User: The target is phosphoribosylpyrophosphate synthetase from Flavobacterium.

Target sequence: MNPYNNLTEALEGLICQGYNKNFVLKKDCLKVRNSKDKINLNEFQVQQMYHFDDPDPKFKAIIYGVFCERDGTKGLLVTDREILSKSNSQEIENKLEQKSIL

Starting minibinder sequence: SLREEIRELKLQIIQLMTRIFQVAPDLLEHRGIRYRVRITPRGGRIRIRVQPPGGPPTYRTREIPEDAPEREIRDSLRRAERALRRLLRRLRAA

Here is the predicted structure of the unmutated complex.
């Protein structure tokens, strides 16, 4: 169930829940934006995931609320399904998709 | 391609909105930063409005139809992207 009517509401809601880091998707890991700090596959868990449709059927924006087990911080990752499937290792794709069925 | 540019601009806009909310969490608590990126099936409209707390909108784009030419959609998204970057710069400078 998606309690959010649009992606903006989801961003606001997740930030209010403490997801205050900004993560960037890399080929086989996450990275903290504007930082050298990398987060390996075994160092994070997806706690929440929401997707939102778009007039372009290939653009499906996805927000992940991510918990970093290494330091207990929470952050956001925003991507889309096509970028996720074409540019990343299967391992990170599988990790991110564990809470939603392809 | 033009369609790929549009998709990248949409993602960049969303990421900029994320960064703005994360830089100004106190603003979210008290007043919130008002913005709206609305690409909806119902009207096919792209509406972007950026309003700092306690003030009039700093940036807005005009609404365009969902079926507008892709160049018009791209140009509107570029204007929005630049407006959000300007807002983020101001927030980081404060």
């Amino acid at each position: 169930m998606n309690p959010y009517n649009n992606l903006t509401e989801a961003l606001e809601g997740l930030i209010c829940q403490g997801y205050n880091k900004n993560f960037v998707l890399k080929k086989d890991c996450l990275k903290v934006r504007n930082s050298k700090d990398k987060i390996n596959l075994n160092e994070f868990q997806v706690q929440q995931m929401y997707h939102f449709d778009d007039p372009d059927p290939k653009f499906k924006a996805i927000i992940y609320g991510v918990f970093c087990e290494r330091d207990g911080t929470k952050g956001l990752l925003v991507t889309d399904r096509e970028i996720l499937s074409k540019s990343n290792s299967q391992e990170i794709e599988n990790k991110l998709e564990q809470k939603s069925i392809l | 391609s033009l369609r790929e540019e549009i998709r990248e601009l949409k993602l960049q806009i969303i990421q900029l909105m994320t960064r703005i909310f994360q830089v100004a969490p106190d603003l979210l608590e008290h007043r919130g930063i008002r913005y709206r990126v609305r690409i909806t099936p119902r009207g096919g409209r792209i509406r972007i409005r950026v309003q700092p707390p306690g003030g009039p909108p700093t940036y807005r784009t005009r609404e365009i139809p969902e079926d507008a030419p892709e160049r018009e959609i791209r140009d509107s998204l570029r204007r929005a992207e630049r407006a959000l970057r300007r807002l983020l710069r101001r927030l980081r400078a404060a």

Model: Every structure and binding outcome here is a computed prediction, not a measurement.

User: Step 1 changes R to N at position 7 and Q to W at position 22, in the binder's first helix. Is this variant expected to keep, gain or lose binding?

Model: It is likely to lose binding. Binder R7 forms salt bridges with target D80 and E82, while binder Q22 hydrogen-bonds to the backbone of target K21. The variant has no reliable bound structure, so either substitution could be responsible. The starting design remains the baseline.

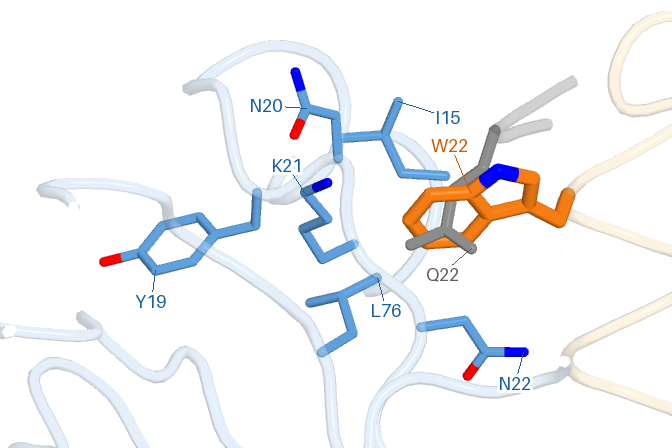
Q to W at position 22 near target I15, K21 and N22, with the old side chain gray, the new one orange and target residues blue. The close-ups each come from a single predicted structure, whose polar contacts are dashed; the discussion ignores those that don't recur across predictions.

User: Do F to Q at position 21, in the first helix, and Y to N at position 35, in the first strand, make a better binder?

Model: No, a worse one is predicted. Binder F21 rests against target E12 and I15, and binder Y35 against target T8. Smaller amides may cover that surface poorly, but the variant's placement is too uncertain to tell. Neither is kept.

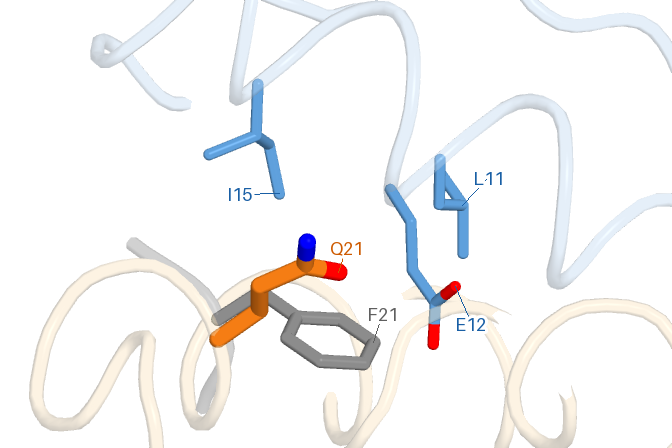
F to Q at position 21, overlaid on the earlier pose beside target L11, E12 and I15.

User: Does Y to Q at position 35, with E to F at position 66 in a loop, help or hurt?

Model: Neither; predicted binding is about the same. Binder Q35 gives up the tyrosine's contact with target T8, while F66 reaches target P55, where the glutamate has no steady partner. These effects may cancel. The baseline stays.

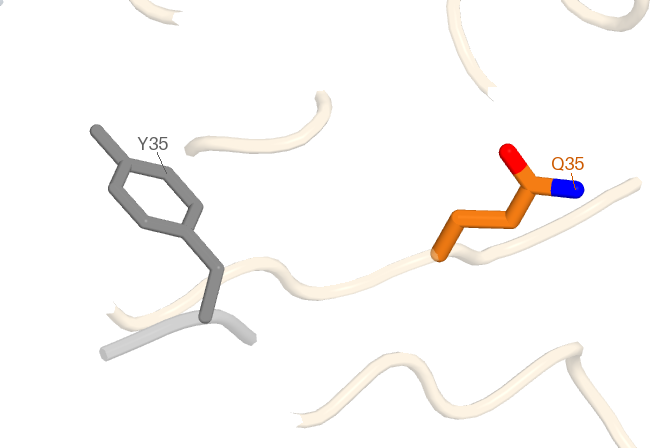
Y to Q at position 35, with the old binder overlaid on the new pose.

User: Consider R to G at position 19, in the first helix, and I to L at position 39, in the first strand. Do they raise, lower or preserve binding?

Model: They lower predicted binding. Binder R19 lies against the similarly charged target R33, and binder I39 grazes target D54 and P55. Glycine removes that repulsion but may destabilize the helix, a guess with no dependable pose to check it against. Both are dropped.

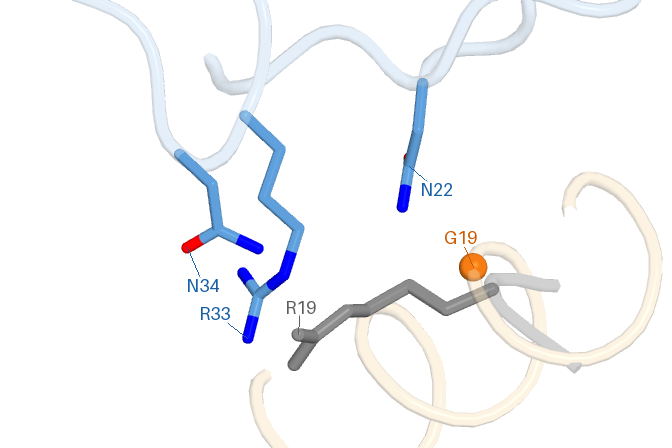
R to G at position 19, near target N22, R33 and N34.

User: Is binding gained or reduced with R to K at position 3, in the first helix, and I to V at position 39?

Model: Reduced, by prediction. Binder R3 only brushes target D56, and binder I39 is similarly peripheral. The variant cannot be placed reliably, and those faint contacts do not explain the loss. The baseline holds.

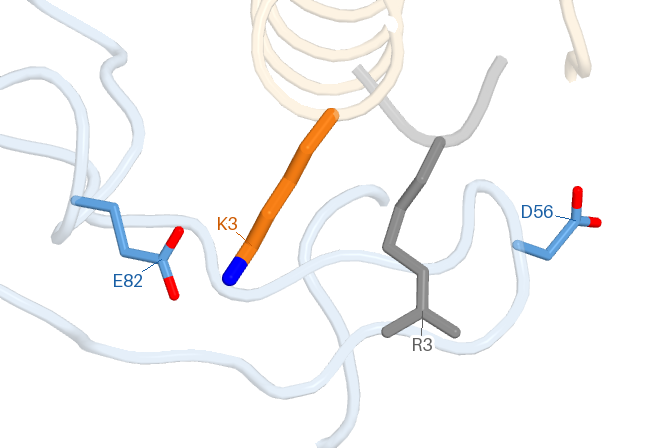
R to K at position 3, near target D56 and E82.

User: Step 6 changes I to H at position 39 and, in a loop, R to E at position 42. Should I expect it to keep, gain or lose binding?

Model: It is likely to gain binding. Binder H39 settles against target P55, which isoleucine only skims; position 42 has no steady contact either way. Binder V37 also gains target P55, and binder L28 gains target E12, while binder F21 leaves target E12 and I15. A ring against proline is plausibly favorable, but neither substitution is isolated. Both enter the baseline.

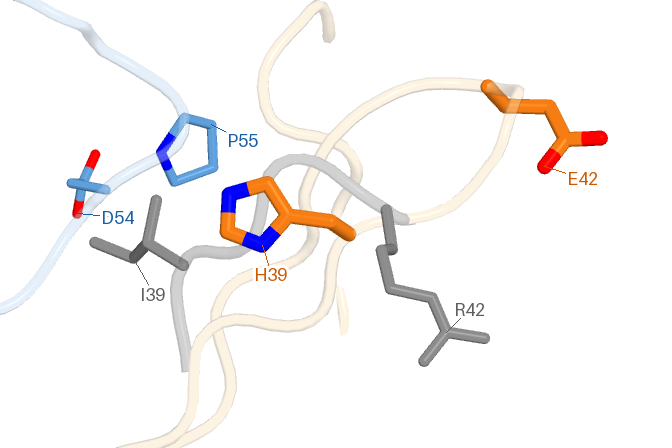
I to H at position 39 and R to E at position 42, with target D54 and P55 and the old binder overlaid on the new pose.

User: Does R to Q at position 19 make this a better binder?

Model: Yes, it is predicted to. Binder Q19 still lies against target R33, but without arginine's positive charge, and binder Q15 and T18 gain packing against target V78. The likely benefit is relief of repulsion with a side chain that, unlike glycine, suits a helix. This becomes the baseline.

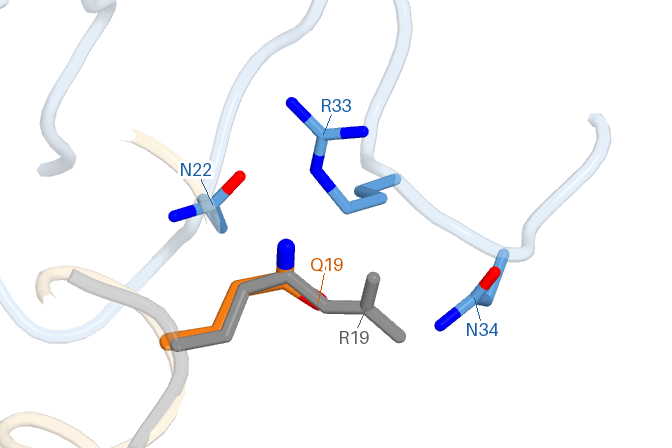
R to Q at position 19, near target N22, R33 and N34.

User: Does L to Y at position 11, in the first helix, help or hurt?

Model: It hurts predicted binding badly. Binder L11 nestles against target V78 and T79, whereas tyrosine only grazes target R33 and V78. Binder Q15 and T18 also lose their packing against target V78, despite new hydrogen bonds elsewhere. The larger ring probably fits this patch poorly, and leucine stays.

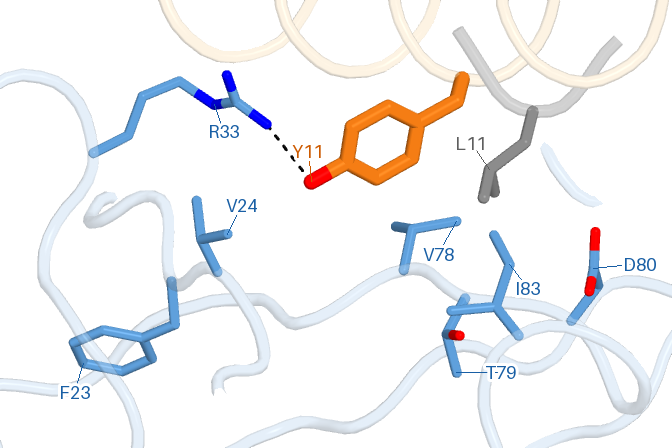
L to Y at position 11, near target R33, V78 and T79.

User: Consider Q to N at position 22. Does it raise, lower or preserve binding?

Model: It sharply lowers predicted binding. In this baseline, binder Q22 touches target I15 and hydrogen-bonds to target N22 and the backbone of Y19 and K21. Asparagine merely rests against target N20. Being one carbon shorter, it apparently cannot bring its amide to those partners. Glutamine stays.

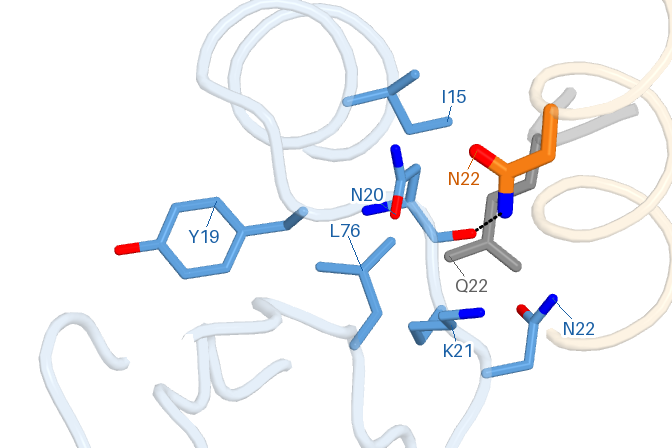
Q to N at position 22, near target I15, Y19, N20, K21 and N22.

User: Is binding gained or reduced with E to R at position 4, in the first helix, and H to N at position 30, in the second?

Model: Gained, in the prediction. Neither position steadily touches the target before or after, but binder R7 adds a salt bridge to target D56, and binder L11 adds packing against target F59. Extra positive charge may suit this acidic region, though the contacts do not single out either substitution. Both join the baseline.

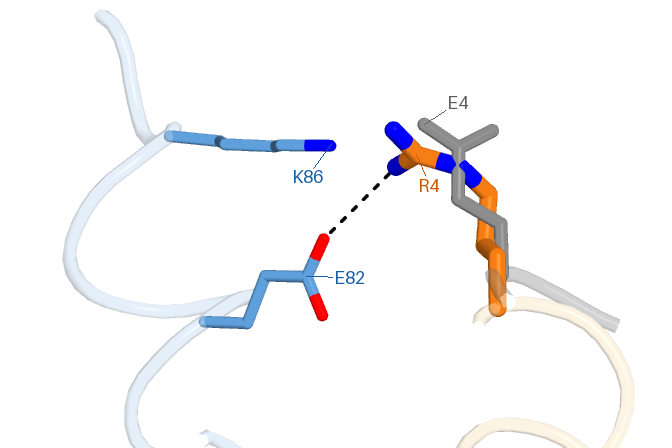
E to R at position 4, with target E82 and K86.

User: Step 11 changes K to R at position 10 and Q to L at position 22, both in the first helix. Is it expected to keep, gain or lose binding?

Model: It is likely to lose a great deal. Binder R10 keeps lysine's salt bridge to target D54 and adds one to D56, but binder R7 loses its own bridge there. Binder L22 touches target I15, N20 and N22, yet its side chain cannot form glutamine's hydrogen bonds. Either change could contribute, and neither is kept.

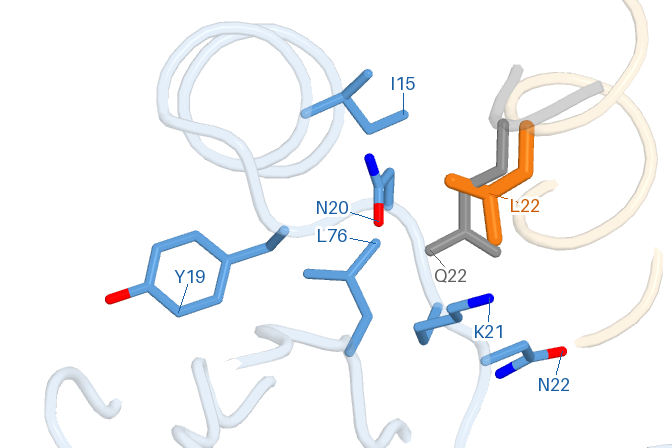
Q to L at position 22, near target I15, N20 and N22.

User: Do F to K at position 21 and R to P at position 36, the latter in the first strand, make a better binder?

Model: No, a far worse one is predicted. Binder F21 now covers target T8 and L11, whereas lysine scarcely reaches target E12. Proline loses arginine's faint contact with target N6, and the binder shifts position. Lost hydrophobic packing and a distorted strand are both plausible causes. The baseline is unchanged.

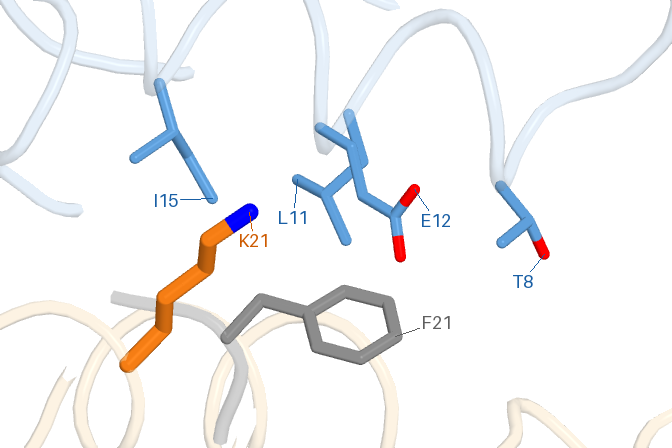
F to K at position 21, near target T8, L11 and E12.

User: Do K to W at position 10 and Q to Y at position 15, in the first helix, help or hurt?

Model: They are expected to hurt severely. Binder K10 pairs with target D54, and binder Q15 hydrogen-bonds to the backbone of target V78. Tryptophan cannot form a salt bridge, and both rings may crowd the interface, but no trustworthy pose shows their contacts. Both are discarded.

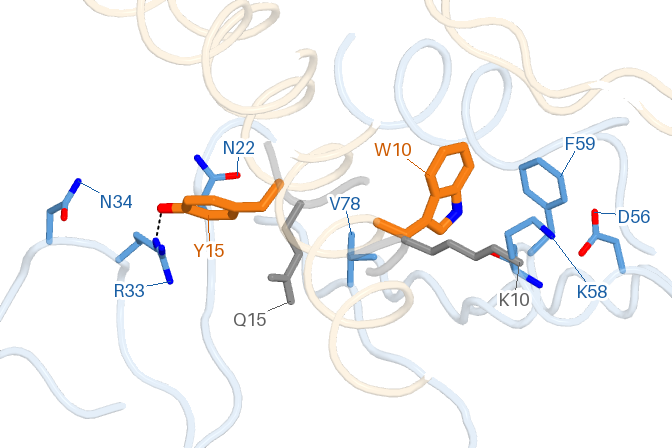
K to W at position 10 and Q to Y at position 15, with target R33, D56, F59 and V78.

User: Consider Q to Y at position 22 with E to F at position 66. Does that raise, lower or preserve binding?

Model: It greatly lowers predicted binding. Binder Y22 keeps the backbone hydrogen bonds to target Y19 and K21 but loses the bond to N22. Along the helix, packing against target F59 and V78 thins, suggesting that the bulky ring disturbs its seating. Position 66 touches target P55 either way, so tyrosine is the likelier cause, though it is not isolated. Neither is kept.

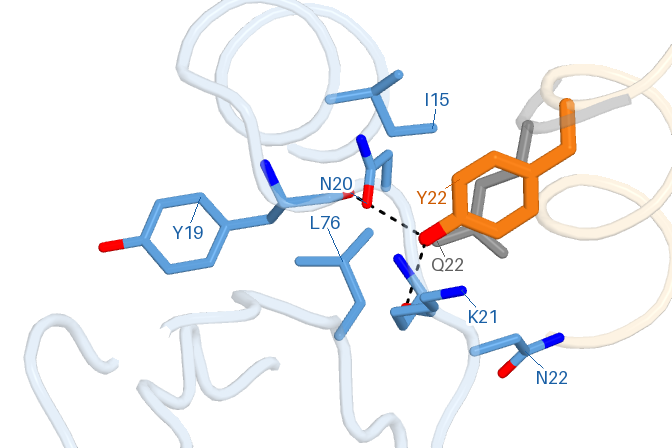
Q to Y at position 22, near target Y19, K21 and N22.

User: Is binding gained or reduced with L to R at position 28, in the second helix, and R to E at position 62, in a loop?

Model: Neither; it is predicted to be about unchanged. Arginine loses leucine's packing against target E12 and I15, but binder F21 regains target E12, perhaps compensating. Position 62 has no lasting contact in either form. The baseline stands.

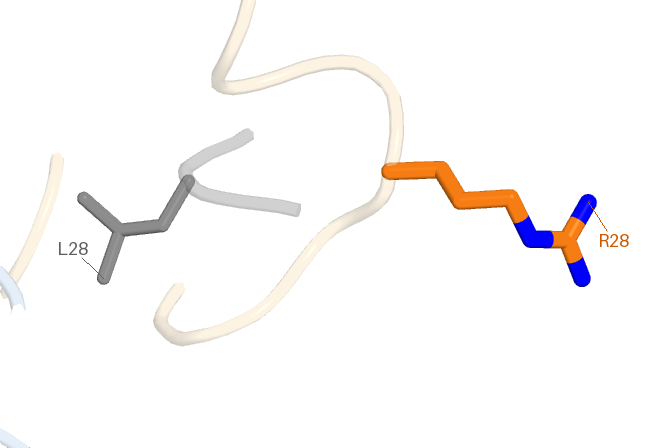
L to R at position 28, with the old binder overlaid on the new pose.

User: Step 16 changes R to T at position 7 and E to F at position 66. Would it keep, gain or lose binding?

Model: It is likely to lose heavily. Binder T7 touches target F59 and I83 but cannot replace arginine's salt bridges to target D56 and E82. Position 66 again retains target P55. The missing charge pairs seem the stronger explanation, though the substitutions come together. Both are dropped.

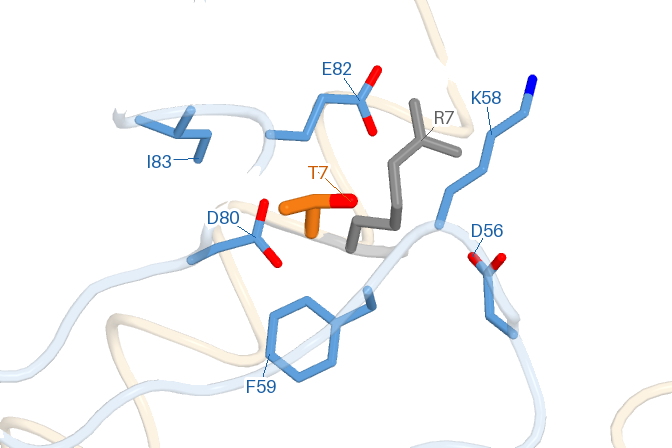
R to T at position 7, near target D56, F59, E82 and I83.

User: Do Q to Y at position 19 and Q to D at position 22 make a better binder?

Model: No, the prediction is much worse. Binder Q19 leans on target R33, and binder Q22 bonds to target Y19, K21 and N22. Aspartate is shorter and lacks glutamine's hydrogen-bond donor, which may matter, but the variant's contacts are unresolved. Both glutamines stay.

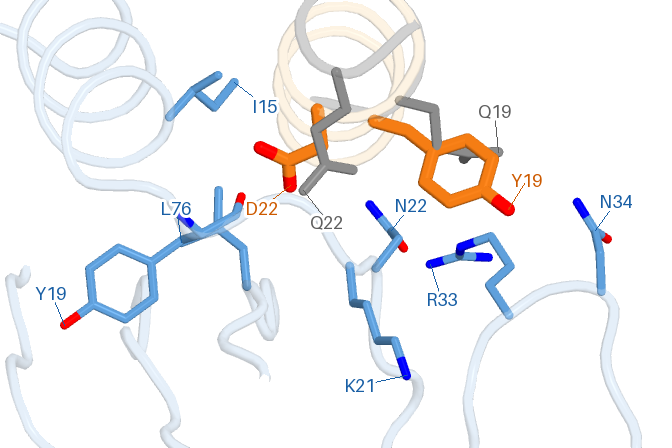
Q to D at position 22 and Q to Y at position 19, overlaid on the earlier pose near target Y19, K21, N22 and R33.

User: Do R to D at position 34, in the first strand, and E to K at position 81, in the third helix, help or hurt?

Model: They help predicted binding. Binder D34 hydrogen-bonds to target T8, which arginine only brushes. Binder Y35 adds a backbone hydrogen bond to that threonine, and binder I46 gains target P55. Position 81 makes no steady contact either way. Aspartate's short, hydrogen-bond-accepting side chain may help seat the strand, although its effect is not isolated. Both join the baseline.

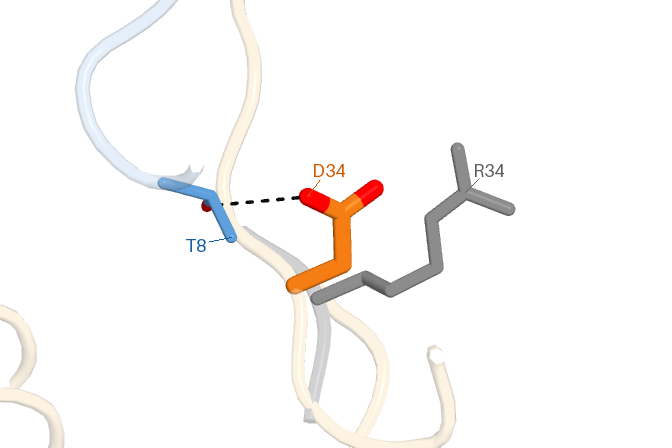
R to D at position 34, beside target T8.

User: Which design is best overall?

Model: The step 18 design, predicted to bind far better than the start, with a confidently modelled interface. It carries the substitutions from steps 6, 7, 10 and 18, giving the binder R4, Q19, N30, D34, H39, E42 and K81.

Final sequence: SLRREIRELKLQIIQLMTQIFQVAPDLLENRGIDYRVRHTPEGGRIRIRVQPPGGPPTYRTREIPEDAPEREIRDSLRRAKRALRRLLRRLRAA

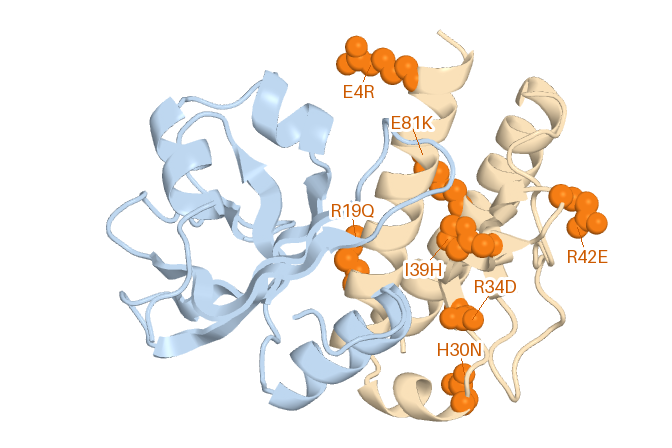
The final complex, with the target pale blue, the binder pale orange and side chains that differ from the start as orange spheres.

User: What does this target want from a binder?

Model: The predictions favor an interface carried by the binder's first helix. At one end, long positive side chains, R7 and K10, pair with target D54, D56 and E82. In the middle, binder L11, I14, M17, T18 and F21 cover a largely hydrophobic surface including target L7, L11, F59, L76 and V78. Glutamines at binder positions 15 and 22 bond to the target backbone, and neutral Q19 suits target R33. Beside the helix, the favored design has binder D34 and Y35 bonding to target T8, and binder V37 and I46 against target P55.

Single substitutions argue against arginine at position 19, a bulky tyrosine at 11 and a shorter amide at 22. Paired ones caution, less directly, against removing the positive charge at 7 or 10, making 21 polar, or putting glycine in the helix or proline in the strand. Above all, the predictions favor keeping binder Q22, since every variant that replaces it fares worse.